Q: The target is a DUF1488 domain-containing protein from Betaproteobacteria: MTIAFPSVEAWDANRGVVAFPADDNGKRVHCAISWEALQDNFDGNDVAPLDCFRANRGAIEAKAESFIRHGRSEPDGSILIRSQDGP

The starting nanobody, numbered sequentially along its chain, is: EVQLAESGGGLVEPGGSLRLSCAASGRTSSIQLMGWGRQAPGKQRELVATITRRGATEYVDSVKGRFTISRDNAKNTVYLQMNSLKPEDTAVYYCNAAARLGPGKSSVSWGQGTQVTVSS

A: Every structure described here, and every gain, loss or lack of change in binding, is computed rather than measured.

Q: What happens when the binder takes threonine 52 to valine, arginine 53 to methionine and alanine 98 to tyrosine?

A: The starting nanobody cannot be placed reliably on the target, so these CDR2 and CDR3 residues have no assignable contacts. Predicted affinity is about the same. The candidate's placement is also uncertain, and the start remains the running best.

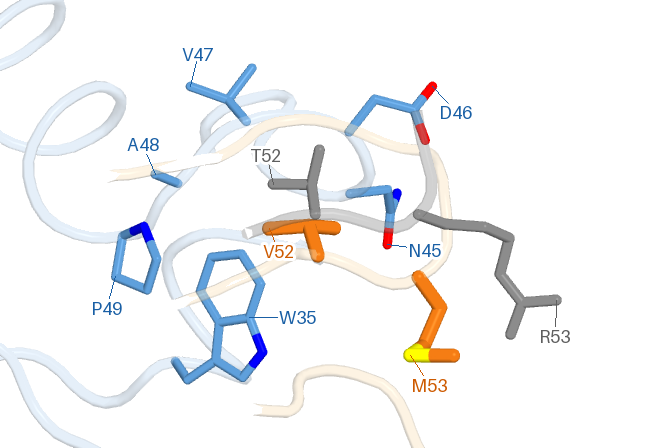
Threonine 52 to valine and arginine 53 to methionine near target Trp35 and Asn45 through Pro49, with old side chains gray, new ones orange and target residues blue. Here and below, any dashes link polar atoms that lie close in one sampled model; the text goes by what most predictions agree on, which may be fewer bonds.

Q: What about threonine 57 to arginine, alanine 98 to valine and serine 106 to phenylalanine?

A: Again, the original residues have no clear partners. The calculation disfavors this combination, and without a dependable pose, contacts cannot explain why.

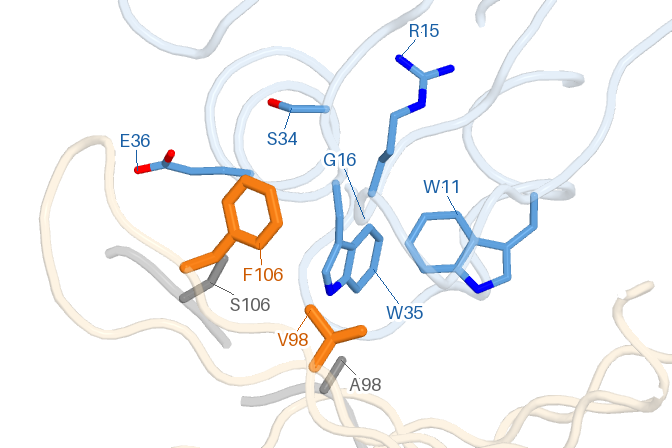
Serine 106 to phenylalanine and alanine 98 to valine, near target Trp11, Trp35 and Glu36.

Q: And leucine 33 to lysine alone?

A: What Leu33 in CDR1 touches is uncertain. The mutation is predicted to diminish binding. No reliable pose emerges, so a cost from replacing a hydrophobic side chain with a charged one is only a guess.

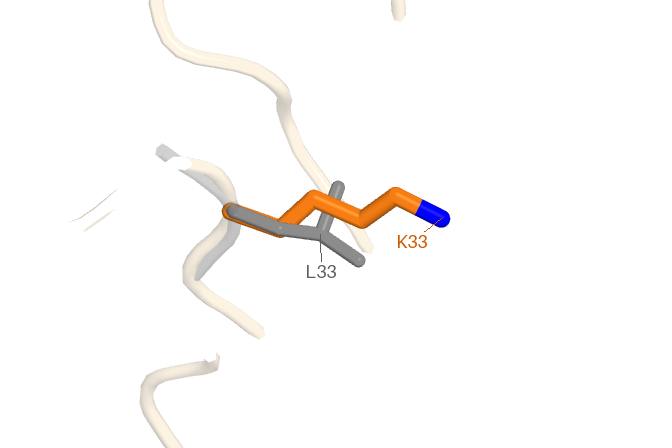
Leucine 33 to lysine, with the old binder laid onto the new pose and no target residue close enough to draw.

Q: How do glutamine 32 to aspartate, threonine 57 to alanine and glutamate 58 to tyrosine fare?

A: None of the three starts with defined contacts. Predicted affinity is higher, and this candidate becomes the running best. It has a clear pose: Asp32 rests against target Trp35 and hydrogen-bonds to Gln39, both helical residues. The binder's Tyr58 lies against target Ala48, Leu50 and Asp51 and hydrogen-bonds to target Arg54, while its Ala57 makes no consistent contact. Either new patch could help anchor the nanobody, but this candidate cannot separate them.

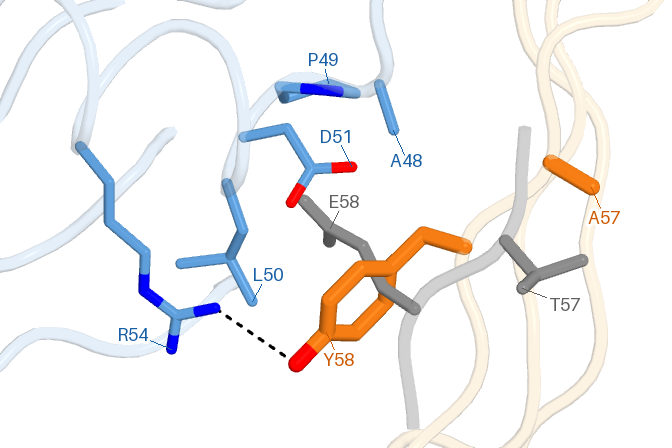
Glutamate 58 to tyrosine and threonine 57 to alanine, near target Ala48, Leu50, Asp51 and Arg54.

Q: What does the reversal, aspartate 32 to glutamine, do?

A: Asp32 touches target Trp35 and bonds to Gln39. Reverting it lowers predicted affinity, and the pose becomes uncertain again. This isolates a contribution from aspartate, whose shorter reach or negative charge probably suits the site.

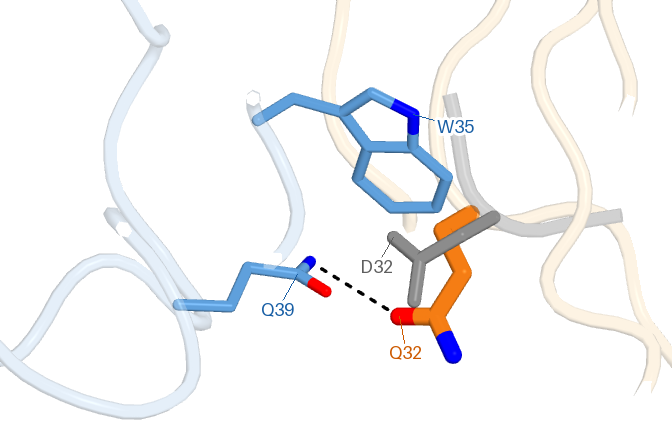
Aspartate 32 to glutamine, beside target Trp35 and Gln39.

Q: What about arginine 100 to threonine?

A: Arg100 in CDR3 lies along target Trp35 and Glu36, hydrogen-bonds to Gln39 and forms a salt bridge with Asp40. The calculation strongly disfavors threonine. The binder no longer has a reliable placement, plausibly because a short, neutral side chain cannot span this acidic stretch of helix or pair with its charge.

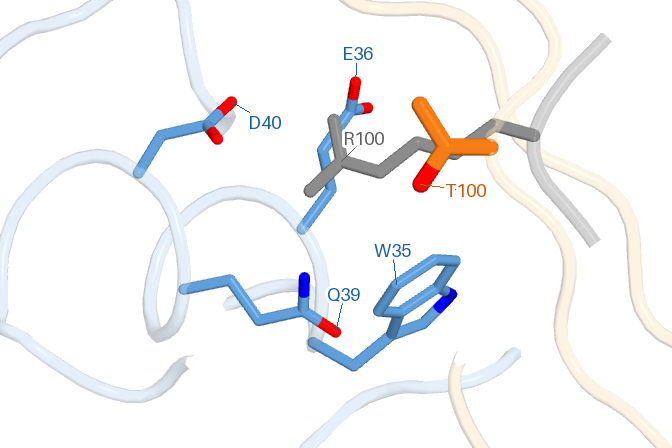
Arginine 100 to threonine, beside target Trp35, Glu36, Gln39 and Asp40.

Q: And threonine 50 to isoleucine?

A: Thr50 in CDR2 only grazes target Trp11, Ala48 and Pro49. Isoleucine is predicted to boost binding and joins the running best. It packs against target Trp11, whose indole ring likely prefers hydrocarbon to a hydroxyl group. The gain comes even though the binder's Tyr58 loses its packing with target Ala48 and Asp51.

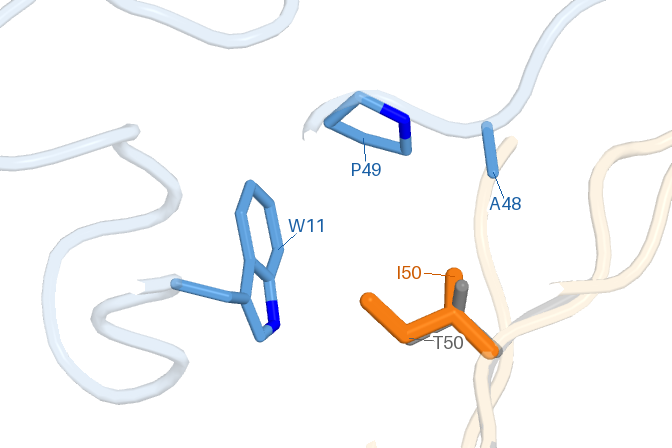
Threonine 50 to isoleucine, beside target Trp11, Ala48 and Pro49.

Q: How does alanine 98 to tyrosine fare by itself?

A: Ala98 in CDR3 contacts target Trp35. Predicted affinity is much higher with tyrosine, which is carried into the running best. Tyr98 fits against target Trp11, Ala13, Gly16 and Trp35, hydrogen-bonding to Trp11 and the backbone of Ala13. Filling that space apparently outweighs losing the hydrogen bonds from binder Tyr58 to target Arg54 and from binder Trp110 to target Asn14. The same mutation brings no gain in the first candidate, so its benefit seems to depend on the surrounding residues.

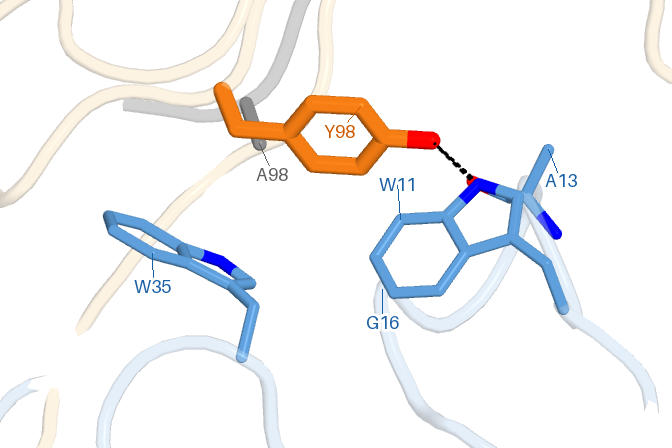
Alanine 98 to tyrosine, among target Trp11, Ala13, Gly16 and Trp35.

Q: What comes of aspartate 32 to isoleucine?

A: Asp32 still meets target Trp35 and Gln39. This mutation is disfavored by the calculation. Isoleucine keeps the packing but cannot hydrogen-bond to target Gln39, and binder Arg100 loses its own bond to that residue while gaining one to the backbone of target Glu36. Other contacts shift too, but the lost bonds are a likely cost.

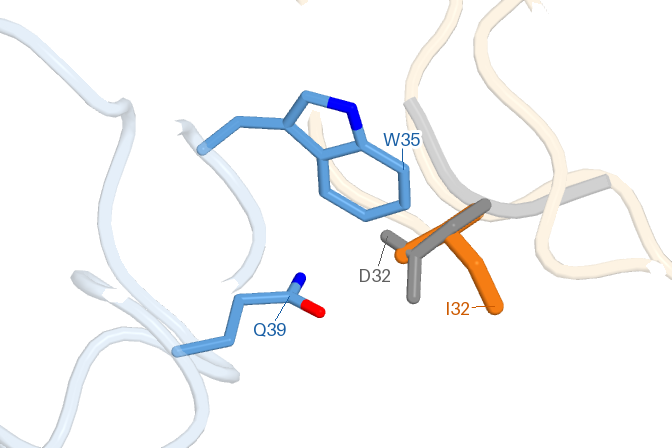
Aspartate 32 to isoleucine, beside target Trp35 and Gln39.

Q: What about leucine 33 to valine, tyrosine 58 to leucine and alanine 99 to tyrosine?

A: Leu33 nestles against target Trp11, Trp35 and Pro49, Tyr58 meets target Leu50, and Ala99 skims target Trp35. Predicted affinity is much lower. Leu58 and Tyr99 make much the same contacts as their predecessors, but Val33 hardly reaches the target, and Tyr98 loses its hydrogen bond to target Trp11. Shortening residue 33 is a plausible cause, though it is not isolated.

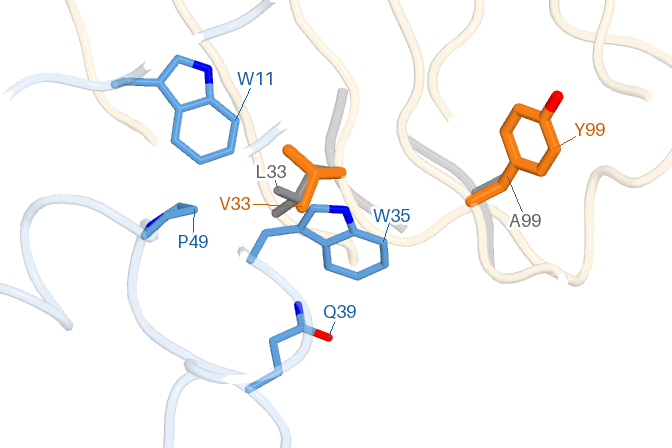
Leucine 33 to valine and alanine 99 to tyrosine, near target Trp11, Trp35, Gln39 and Pro49.

Q: And lysine 105 to glycine?

A: Lys105 in CDR3 only brushes target Glu36. The calculation is essentially indifferent, so the running best stands. Glycine's contact is just as faint, suggesting this side chain contributes little.

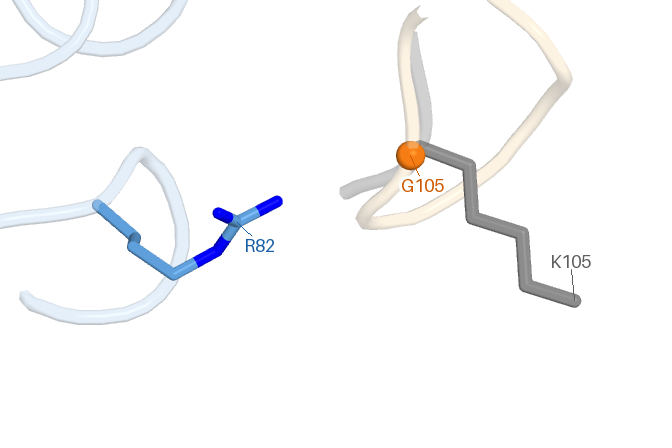
Lysine 105 to glycine, shown with target Arg82.

Q: How do aspartate 32 to asparagine, leucine 33 to tyrosine and serine 106 to aspartate fare?

A: All three original residues touch target Trp35. Asp32 also bonds to target Gln39, Leu33 meets target Trp11 and Pro49, and Ser106 bonds to target Glu36. The combination is predicted to diminish binding sharply, and no trustworthy pose remains. Tyrosine may crowd the tryptophans and aspartate may repel target Glu36, but the effects cannot be separated.

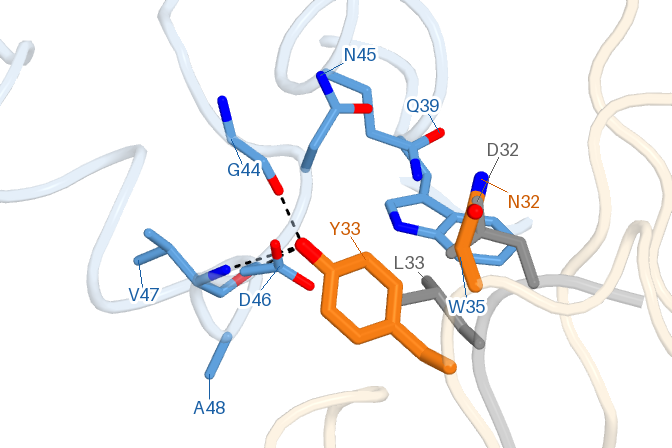
Leucine 33 to tyrosine and aspartate 32 to asparagine, near target Trp35, Gln39 and Gly44 through Ala48.

Q: What happens with aspartate 32 to tyrosine, isoleucine 50 to arginine and arginine 100 to asparagine?

A: Asp32 and Arg100 hold the target helix around Trp35 and Gln39, while Ile50 covers target Trp11. Predicted affinity is far lower, with no reliable placement. Added bulk at 32, a charge at hydrophobic position 50 and the missing salt bridge at 100 could each contribute.

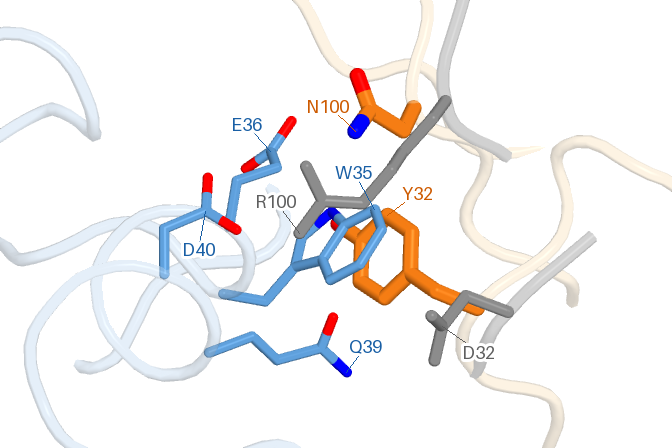
Aspartate 32 to tyrosine and arginine 100 to asparagine, laid onto the earlier design's pose beside target Trp35, Glu36, Gln39 and Asp40.

Q: What about aspartate 32 to serine?

A: Asp32 packs against target Trp35 and bonds to Gln39. The calculation disfavors serine. It preserves both contacts, yet binder Arg100 loses its hydrogen bond to target Gln39. Since glutamine, isoleucine and serine are all neutral and all fall short, aspartate's charge may help position Arg100.

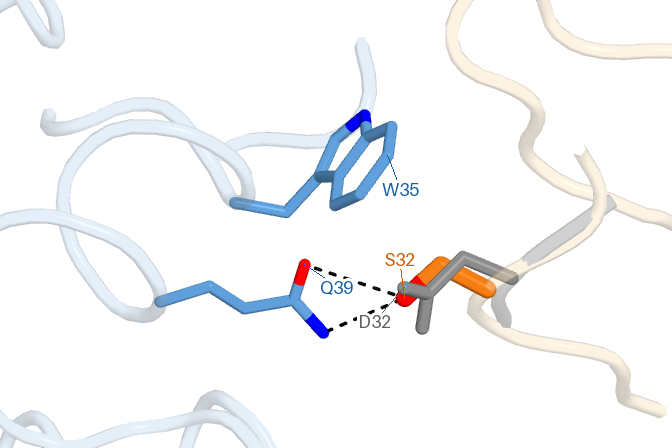
Aspartate 32 to serine, beside target Trp35 and Gln39.

Q: And isoleucine 50 to tyrosine, threonine 52 to leucine and arginine 100 to valine?

A: Ile50 contacts target Trp11, Thr52 skirts the target loop around Val47, and Arg100 spans the target helix from Trp35 to Asp40. This candidate is strongly disfavored by the calculation. Tyr50 and Leu52 add packing along target Asp46 through Pro49, but Val100 scarcely reaches target Gln39. Binder Ala56 and Tyr58 also lose packing, and Tyr98 its bond to target Trp11. The extra loop contact apparently cannot make up for these losses.

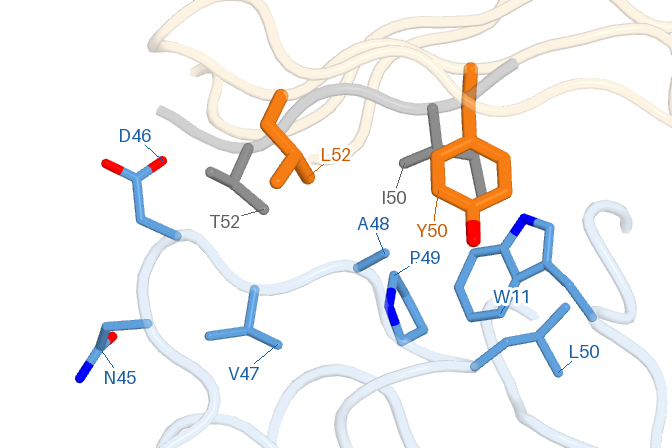
Isoleucine 50 to tyrosine and threonine 52 to leucine, near target Trp11 and Asn45 through Leu50.

Q: What does alanine 57 to lysine do?

A: Ala57 in CDR2 has only glancing contact with target Ala48 and Asp51. Predicted affinity is about level, and the mutation is not kept. Lysine stays equally peripheral, which may explain the tolerance, although binder Arg54 stops packing against target Asp46.

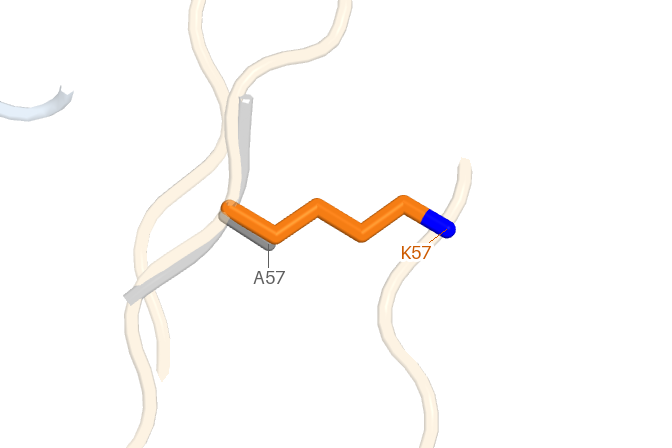
Alanine 57 to lysine, with no target residue close enough to draw.

Q: How about arginine 54 to serine, tyrosine 58 to serine and alanine 99 to leucine?

A: The binder's Arg54 packs and forms a salt bridge with target Asp46, Tyr58 meets target Leu50, and Ala99 skims target Trp35. Binding is predicted to hold roughly steady, leaving the running best unchanged. Ser54 hydrogen-bonds to target Asp46, perhaps standing in for the salt bridge, while Ser58 and Leu99 make only marginal contact. These positions look adaptable, though opposing effects could cancel.

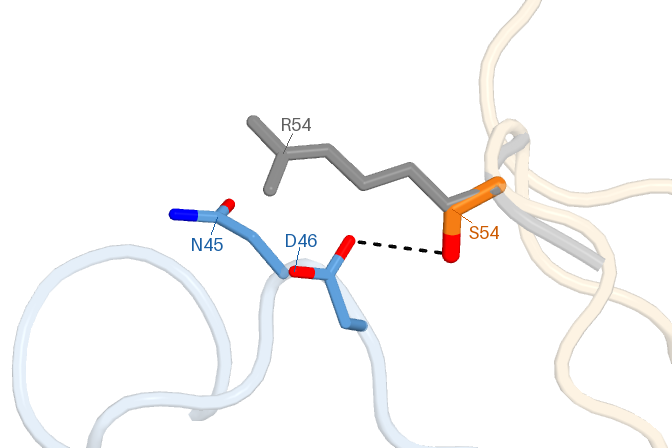
Arginine 54 to serine, beside target Asn45 and Asp46.

Q: And serine 106 to leucine?

A: Ser106 in CDR3 sits against target Trp35 and Glu36, hydrogen-bonding to the latter. Leucine is predicted to diminish binding. It retains the packing but lacks the bond, so the serine hydroxyl probably matters.

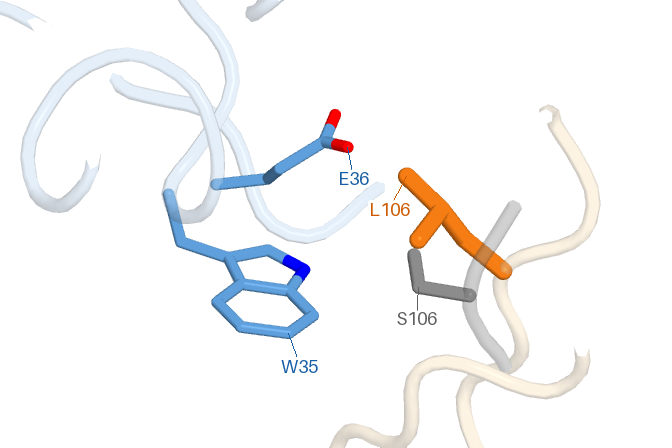
Serine 106 to leucine, beside target Trp35 and Glu36.

Q: What comes of alanine 56 to proline, asparagine 96 to tryptophan and arginine 100 to lysine?

A: Ala56 rests on target Val47, Asn96 grazes target Ala13, and Arg100 engages target Trp35, Glu36, Gln39 and Asp40. Predicted affinity is much lower. Pro56 shifts to target Asp46, and Trp96 settles against target Trp11 and Ala13, possibly displacing binder Tyr98, which loses its hold on Trp11. Lys100 keeps only the bond to target Gln39. Some contacts appear elsewhere without offsetting the loss. Positive charge alone may not replace arginine, but the other mutations cloud that inference.

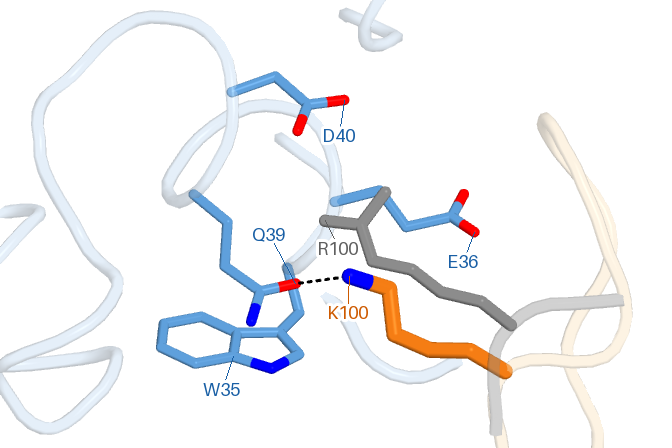
Arginine 100 to lysine, beside target Trp35, Glu36, Gln39 and Asp40.

Q: Which design comes out best overall?

A: It is the one carrying glutamine 32 to aspartate, threonine 50 to isoleucine, threonine 57 to alanine, glutamate 58 to tyrosine and alanine 98 to tyrosine. Its predicted affinity is far higher than the start's, and its interface is modelled with confidence.

Its sequence is: EVQLAESGGGLVEPGGSLRLSCAASGRTSSIDLMGWGRQAPGKQRELVAIITRRGAAYYVDSVKGRFTISRDNAKNTVYLQMNSLKPEDTAVYYCNAYARLGPGKSSVSWGQGTQVTVSS

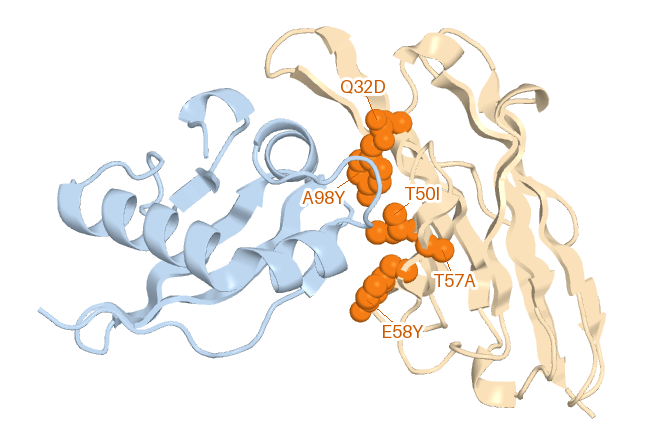
The whole final complex, with the target pale blue, the binder pale orange and side chains that differ from the start as orange spheres.

Q: What does this target want from a binder?

A: The predictions favor close hydrophobic packing around target Trp11 and Trp35. On the binder, that means a tyrosine at 98 that both packs and hydrogen-bonds, isoleucine at 50 and probably leucine at 33. Framework Leu47 and Trp110 extend this patch onto target Trp11 and Ala13, respectively.

They also favor specific polar partners for the target helix: aspartate at binder position 32 for target Gln39, arginine at 100 for target Gln39 and Asp40, and a small hydrogen-bond donor such as serine at 106 for target Glu36. Binder positions 54, 57, 58, 99 and 105 appear more forgiving.

The calculations argue against neutralizing binder Asp32, replacing Arg100 or trading the Ser106 hydroxyl for hydrocarbon. Less certainly, because those mutations come in groups, they disfavor resizing Leu33 or adding bulk that disturbs Tyr98's contact with target Trp11.